Engineer: How does a helical minibinder cover exposed hydrophobic side chains while also satisfying the charged and polar groups around them? That is the problem at this site on a Sphaerotilaceae response regulator.

Target sequence: MTTSSTESPASATLRGSVLYVEDEPISFIVVEELLSSHPDVRLIRALTGDEGVRLARSEHPDAILLDMHLPDMSGIEVVRRLSEDISAGSFRVVLLTGDRLNIDVLKAMSLGAFEYLIKPVSRQRLEIALQRALDVKARKKPQAES

Starting binder sequence: NSEEEIEELIKLIEIYFEMLEELYNEKIEEDPELGEIIRNALRILKEFYEEMDPEDEEELEDLVETMEQILRRFRR

The two are predicted to dock like this:
């Protein structure tokens, strides 16, 4: 029945900690609901870009969902501050934007952001983006889980 | 003038796409994780280039600068 003791099907269960940097409470609840079918995902909330940078470094999330518009700074600036952590492979950053693809998304990519999603986010697109973001963590090792 | 500048920017962008494709091919075997990042960046850059106004000089300049930063970031 069990095929292996080393892994469960990755596409059936997202797992890991996700830092969601978003100041709007309804937006957070929507994402929380979209991820509710994945009980092994721990969603950590930051309300500002500054808090997002601090929590990225103190909580060591496996991936970051990052709103482009935050009350204290742009999502671009968050990515800029985390650029060395991203280059070291600590996490992948997925941007959330209310606009179509624009230069701000490109600027964030040049600083290390991995992917973007346009709001309102479908469950399927969110799951695909997070699967890819969390897969880097699984490969990177030295994970508590693995 | 503006037309000449736009033509020069477009030519440079095409060169940078070629350089990014070569970088992807160079890295994908050694570091598949980096290769995936480069491939994803290429996809998004192409989407932007296809959707932008080809006569918008400021956006062309921004695209060029972004591609240069990406190339610098990934060549180490």
């Amino acid at each position: 029945m069990t095929t292996s003791s080393t892994e469960s099907p990755a596409s059936a269960t997202l797992r890991g900690s996700v830092l969601y940097v978003e100041d709007e409470p309804i937006s957070f609840i929507v994402v929380e609901e979209l991820l509710s079918s994945h009980p092994d995902v721990r969603l950590i909330r930051a309300l500002t870009g500054d808090e997002g940078v601090r929590l990225a470094r103190s909580e060591h999330p496996d991936a970051i969902l990052l709103d482009m518009h935050l009350p204290d700074m742009s999502g671009i600036e968050v990515v800029r501050r985390l650029s060395e952590d991203i280059s070291a492979g600590s996490f992948r950053v997925v941007l959330l934007t209310g606009d179509r693809l624009n230069i701000d998304v490109l600027k964030a990519m040049s600083l290390g952001a991995f992917e973007y999603l346009i709001k309102p986010v479908s469950r399927q697109r969110l799951e695909i983006a997070l699967q890819r973001a969390l897969d880097v963590k699984a490969r990177k090792k030295p994970q508590a889980e693995s | 003038n503006s037309e000449e500048e736009i033509e020069e920017l477009i030519k440079l962008i095409e060169i940078y796409f070629e350089m990014l494709e070569e970088l992807y091919n160079e890295k994908i075997e050694e570091d598949p994780e980096l290769g995936e990042i480069i491939r994803n960046a290429l996809r998004i850059l192409k989407e932007f280039y296809e959707e932008m106004d080809p006569e918008d000089e400021e956006e062309l300049e921004d695209l060029v600068e972004t591609m240069e930063q990406i190339l610098r970031r990934f060549r180490r």

Analyst: Every structure and outcome here is a computational prediction, with nothing measured. Binder helices 2 and 3 lie across the target's L101, I103, L106, M109 and F114. Around that patch, the binder's E36 and R43 form salt bridges, and its Q69 and R73 form hydrogen bonds. Each round is compared with the parent, the best design so far.

Engineer: What does L34Q in binder helix 2 do?

Analyst: It is a predicted gain and is carried forward. Neither leucine nor glutamine keeps a steady contact with the target, so the contacts don't explain why.

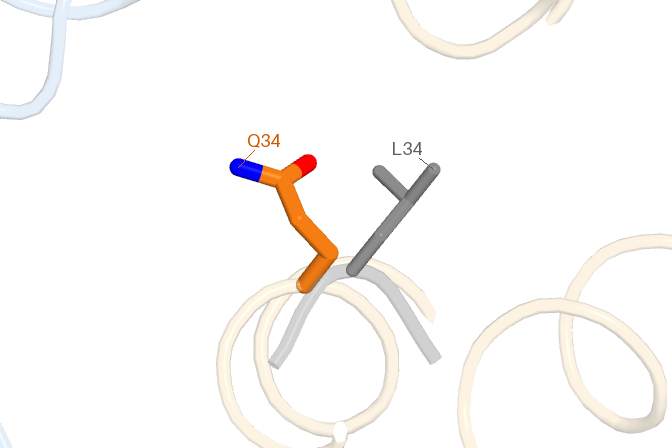
L34Q is shown with the old side chain gray and the new one orange; target residues, blue in close-ups, are too distant to appear here. Here and below, any dashes link polar atoms that lie close in one sampled model; the text goes by what most predictions agree on, which may be fewer bonds.

Engineer: What about I44A and L45M in helix 2, with I70M in helix 3?

Analyst: A large predicted gain makes this the new parent. A44 touches the target's L101, M109 and Y116, as isoleucine does, and the methionines keep their positions' contacts with target L106 and S110. Binder A41 now meets target M109 and binder T66 reaches target K107, while binder N40 stops resting against target F114. Smaller alanine and flexible methionines may let the helices settle closer, but no single mutation can take the credit.

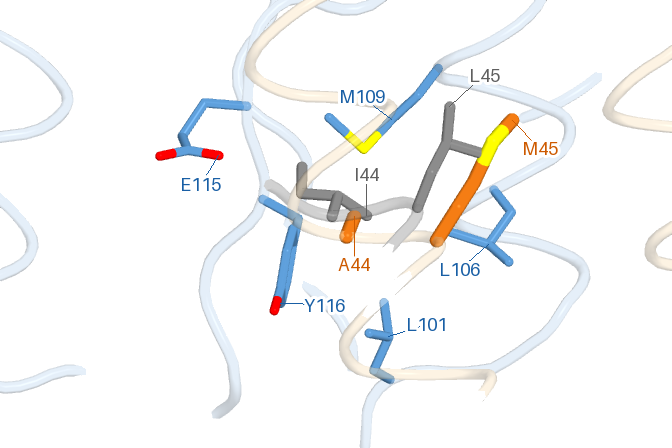
I44A and L45M are shown with target L101, L106, M109, E115 and Y116.

Engineer: How do A44F, E47L and Q69I fare?

Analyst: They are computed to be strongly unfavorable. F44 leaves the target's L101 and M109 for neighbors including R100 and V105. L47 and I69 cannot make the parent's side-chain hydrogen bonds to target Y116 and S110, and binder F48 loses target N102 and L106. The bulky ring plausibly displaces helix 2, though this round doesn't isolate it.

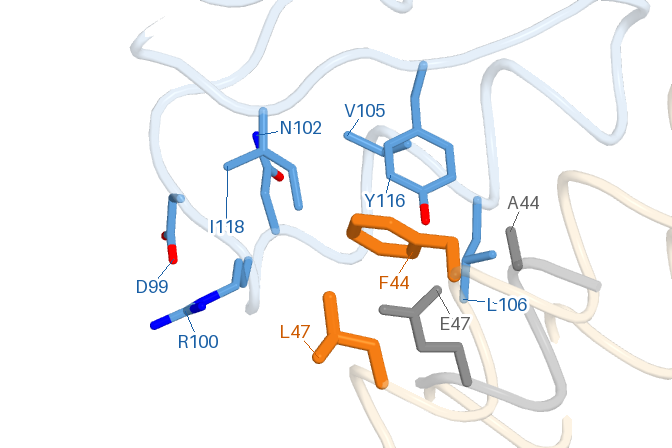
A44F and E47L appear among target residues including R100, N102, V105, L106 and Y116.

Engineer: And E36Q alone, in helix 2?

Analyst: It is predicted to be neutral, so the parent stays. The uncharged amide gives up the salt bridge to target R92 and only grazes target F114, which suggests that this charge pair contributes little.

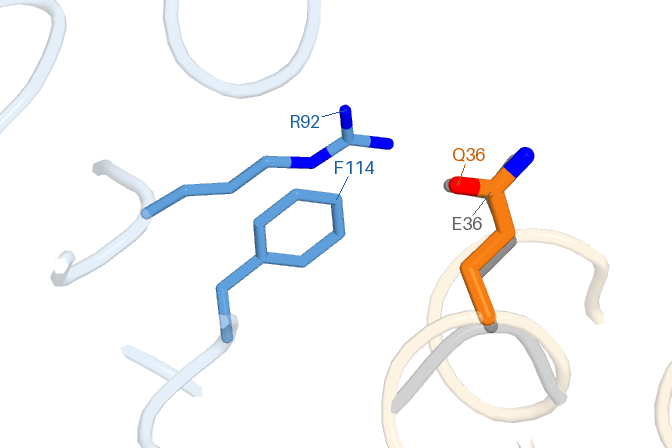
E36Q is shown beside target R92 and F114.

Engineer: What follows from R43Y in helix 2, with T66L and R73W in helix 3?

Analyst: A large predicted loss. Y43 forfeits the salt bridge to target E115, and W73 loses the hydrogen bonds to target S87 and the L111 backbone. L66 adds target I103 to threonine's contacts, but the extra hydrophobic coverage apparently cannot make up for the other changes.

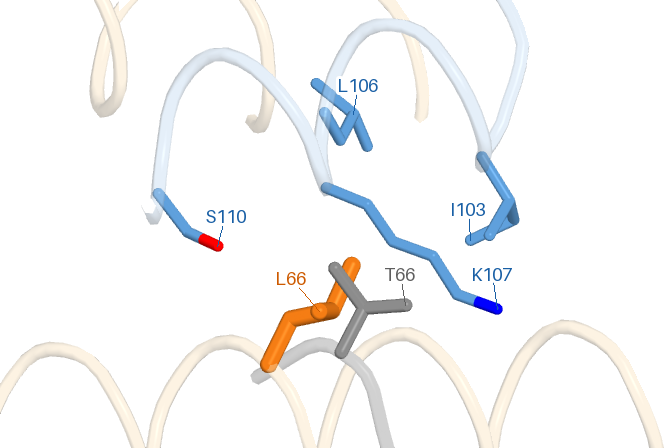
T66L is shown with target I103, L106, K107 and S110.

Engineer: Suppose E47S in helix 2 is paired with L63W in helix 3?

Analyst: The pair is computed to be highly unfavorable. Tryptophan lies against the target's I103 and L106, which leucine only brushes. However, the short serine loses glutamate's contacts with target L101 and Y116, binder A44 also loses L101, and binder R43 ends up near the like-charged target R132. Either mutation could be responsible.

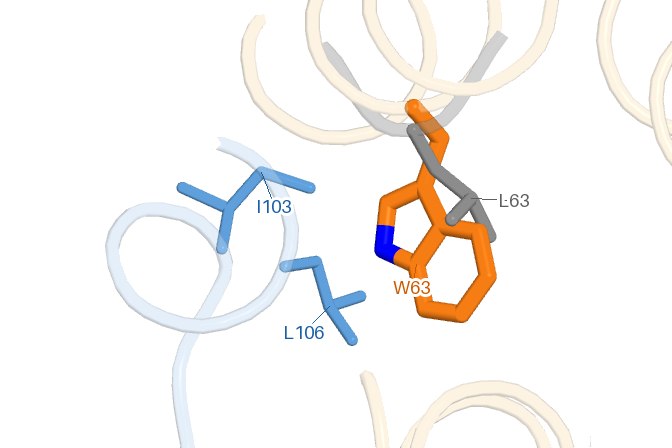
L63W appears beside target I103 and L106.

Engineer: What happens with A44V and F48H, both in helix 2?

Analyst: The predicted loss is large, and the binder cannot be placed reliably, so its new contacts are unknown. In the parent, these positions cover the target's L101, I103, L106 and M109 between them. Branched valine might crowd that patch, and polar histidine might suit it poorly.

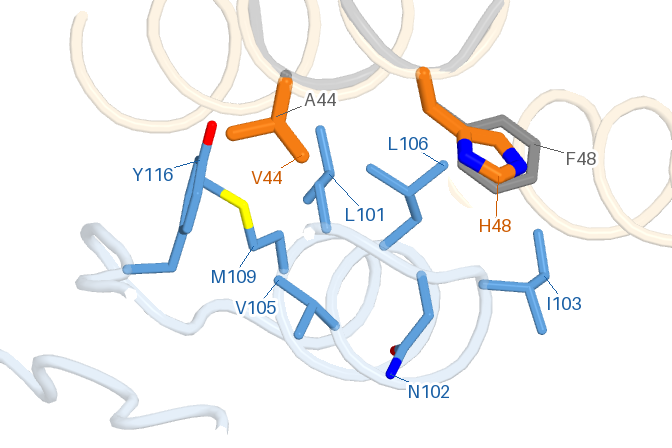
A44V and F48H are laid onto the parent's pose, near target L101, I103, L106, M109 and Y116.

Engineer: How about the single mutation A41I in helix 2?

Analyst: Even alone, it is computed to be strongly unfavorable. Isoleucine still touches target M109, but binder T66 loses target K107, and binder R73 no longer lies against target L111. Both lost contacts belong to helix 3, so extra bulk at 41 may push the neighboring helix off its seat.

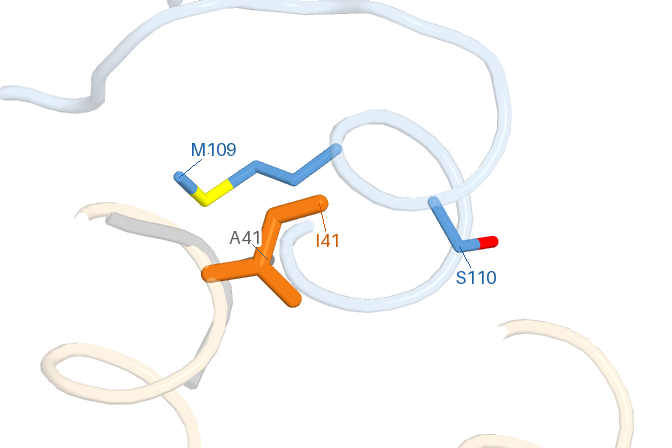
A41I is shown with target M109 and S110.

Engineer: And A41L together with Q69Y and R73Y?

Analyst: This round also brings a large predicted loss. L41 spreads across the target's L106, M109 and S110, while binder T66 and M70 lose target K107 and S110, respectively. That fits crowding at 41, but the tyrosines also give up the parent's hydrogen bonds to target S110, S87 and L111, so the causes cannot be separated.

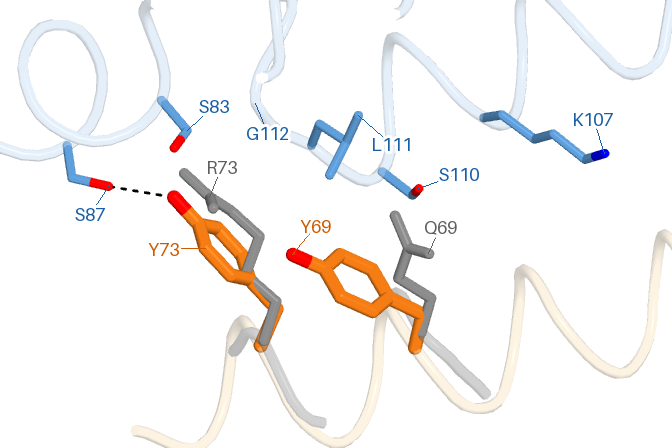
R73Y and Q69Y appear with target S83, S87, K107, S110, L111 and G112.

Engineer: Where do R43N, F48N and L63V lead?

Analyst: To a large predicted loss. N43 has no salt bridge to target E115. N48 keeps target L101 and L106 but loses N102 and I103, and V63 remains marginal to the interface. A small polar amide probably covers this hydrophobic surface less well than a phenyl ring, although the lost charge pair may matter too.

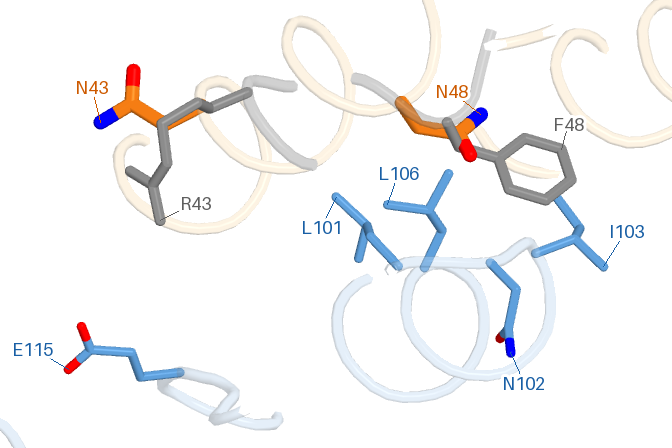
F48N and R43N are shown with target L101, N102, I103, L106 and E115.

Engineer: What does Q69N in helix 3 change?

Analyst: The prediction is essentially unchanged, and the parent is kept. The shorter amide loses the hydrogen bond to target S110 and the contact with target L111. Binder E36 and A41 also lose target R92 and M109, and binder R43 nears target R132. Glutamine's contacts therefore look dispensable.

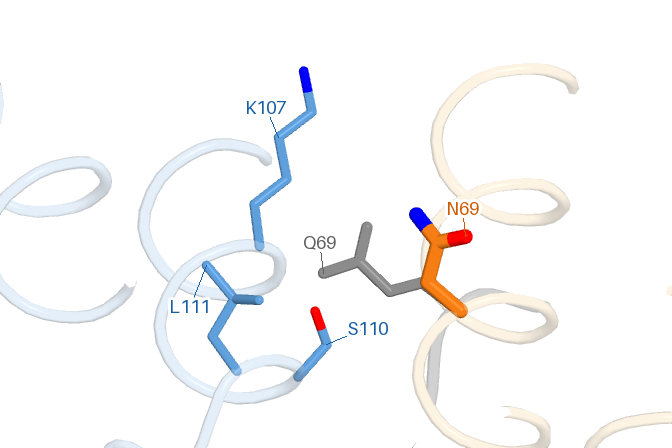
Q69N is shown near target K107, S110 and L111.

Engineer: And D62Y, earlier in that helix?

Analyst: It is computed to be unfavorable. Aspartate and tyrosine both rest against target I103, so the ring finds no new partner, and the contacts leave the loss unexplained.

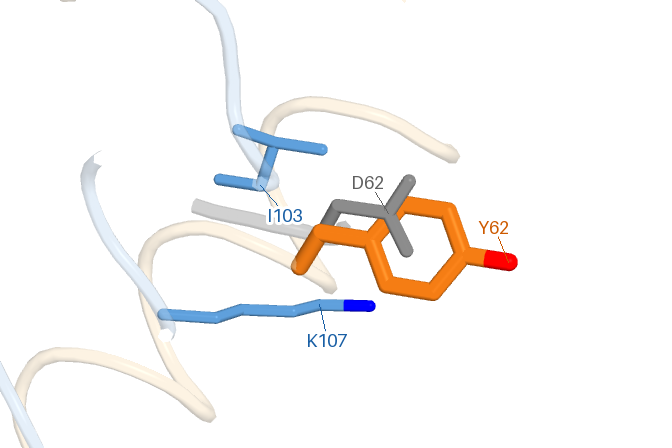
D62Y appears with target I103 and K107.

Engineer: How does the combination of R43G, L63I and Q69L compare?

Analyst: It is a predicted loss. G43 drops the salt bridge to target E115, I63 only skims target I103, and L69 keeps target L111 without the S110 hydrogen bond. Since Q69N sheds that bond at no apparent cost, suspicion falls more on glycine, which also tends to destabilize helices.

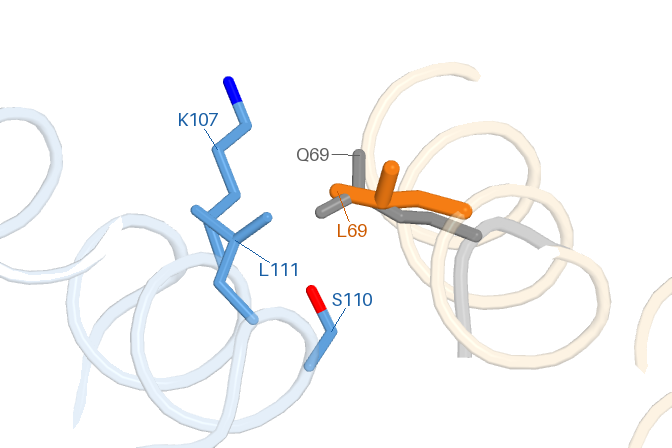
Q69L is shown beside target K107, S110 and L111.

Engineer: What of A41V and E47M in helix 2, plus F74Y in helix 3?

Analyst: Together they are computed to be unfavorable. V41 retains target M109, but M47 loses the hydrogen bond to target Y116 and scarcely reaches target L101. Y74 stays peripheral, and binder E33 picks up target A138. Added bulk at 41 and the missing hydrogen bond are both plausible causes.

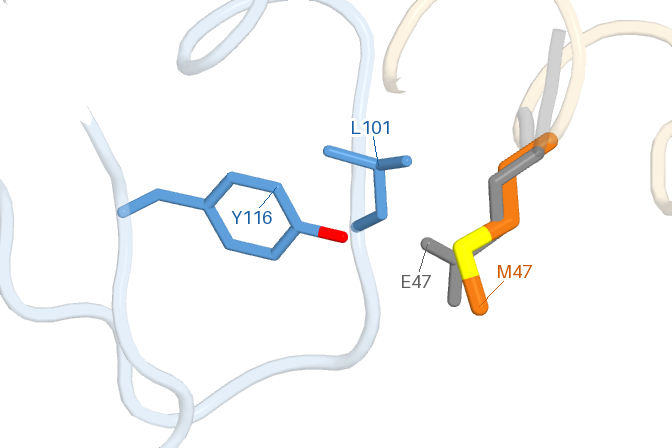
E47M is shown with target L101 and Y116.

Engineer: What comes of E33N in helix 2 with R73H in helix 3?

Analyst: The pair is computed to be favorable and enters the parent. Whereas E33 only brushes the target, N33 hydrogen-bonds to target R92 and lies against target R139. H73 gives up target S87 but keeps both the contact with target L111 and the hydrogen bond to its backbone, which tryptophan and tyrosine lack here. The gain may come from N33's new contacts, but neither mutation is tried alone.

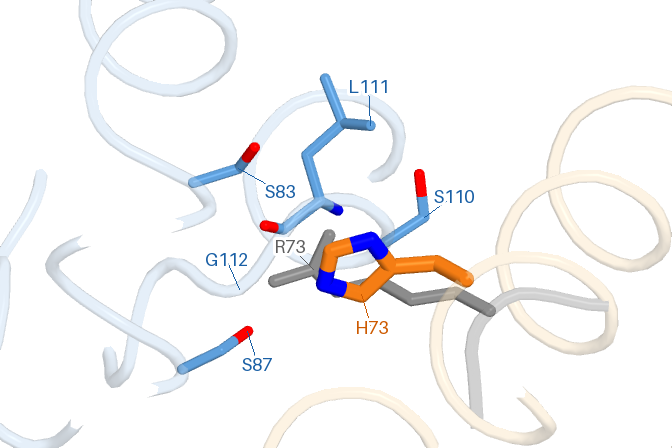
R73H appears with target S83, S87, S110, L111 and G112.

Engineer: And Y16N and E29K in helix 1, with Q69D in helix 3?

Analyst: They are predicted to make no real difference and are not carried forward. Positions 16 and 29 have no lasting target contact before or after. D69 lets go of target S110 and L111, again suggesting that this position contributes little.

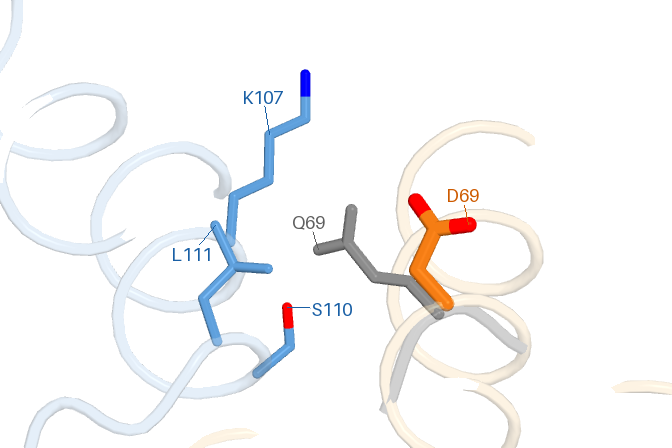
Q69D is shown near target K107, S110 and L111.

Engineer: Which design is best overall?

Analyst: The one carrying E33N, L34Q, I44A, L45M, I70M and R73H. It is a large predicted gain over the start, and its interface is modelled with confidence.

Final binder sequence: NSEEEIEELIKLIEIYFEMLEELYNEKIEEDPNQGEIIRNALRAMKEFYEEMDPEDEEELEDLVETMEQMLRHFRR

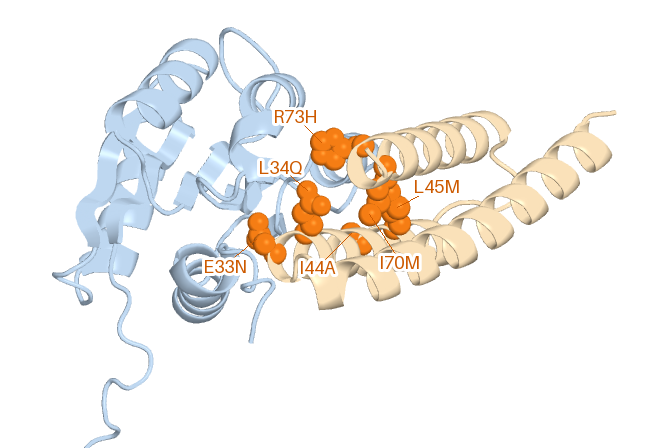
The final complex is shown with the target pale blue, the binder pale orange and the side chains that differ from the start as orange spheres.

Engineer: So what does this target want from a binder?

Analyst: The predictions favor a close hydrophobic fit: small alanines at binder positions 41 and 44 against target M109, an aromatic F48 over target L101, I103 and L106, and flexible methionines at 45 and 70. Around that center they favor polar partners, with the binder's R43 paired to target E115, E47 to target Y116, N33 to target R92, and a donor such as H73 to the target's L111 backbone. Most of these preferences are inferred from combined mutations. Binder E36 and Q69 tolerate the similar polar residues tried. The predictions argue against enlarging 41 or 44, making 48 polar, placing tyrosine at 62, or giving up the polar contacts at 43, 47 and 73.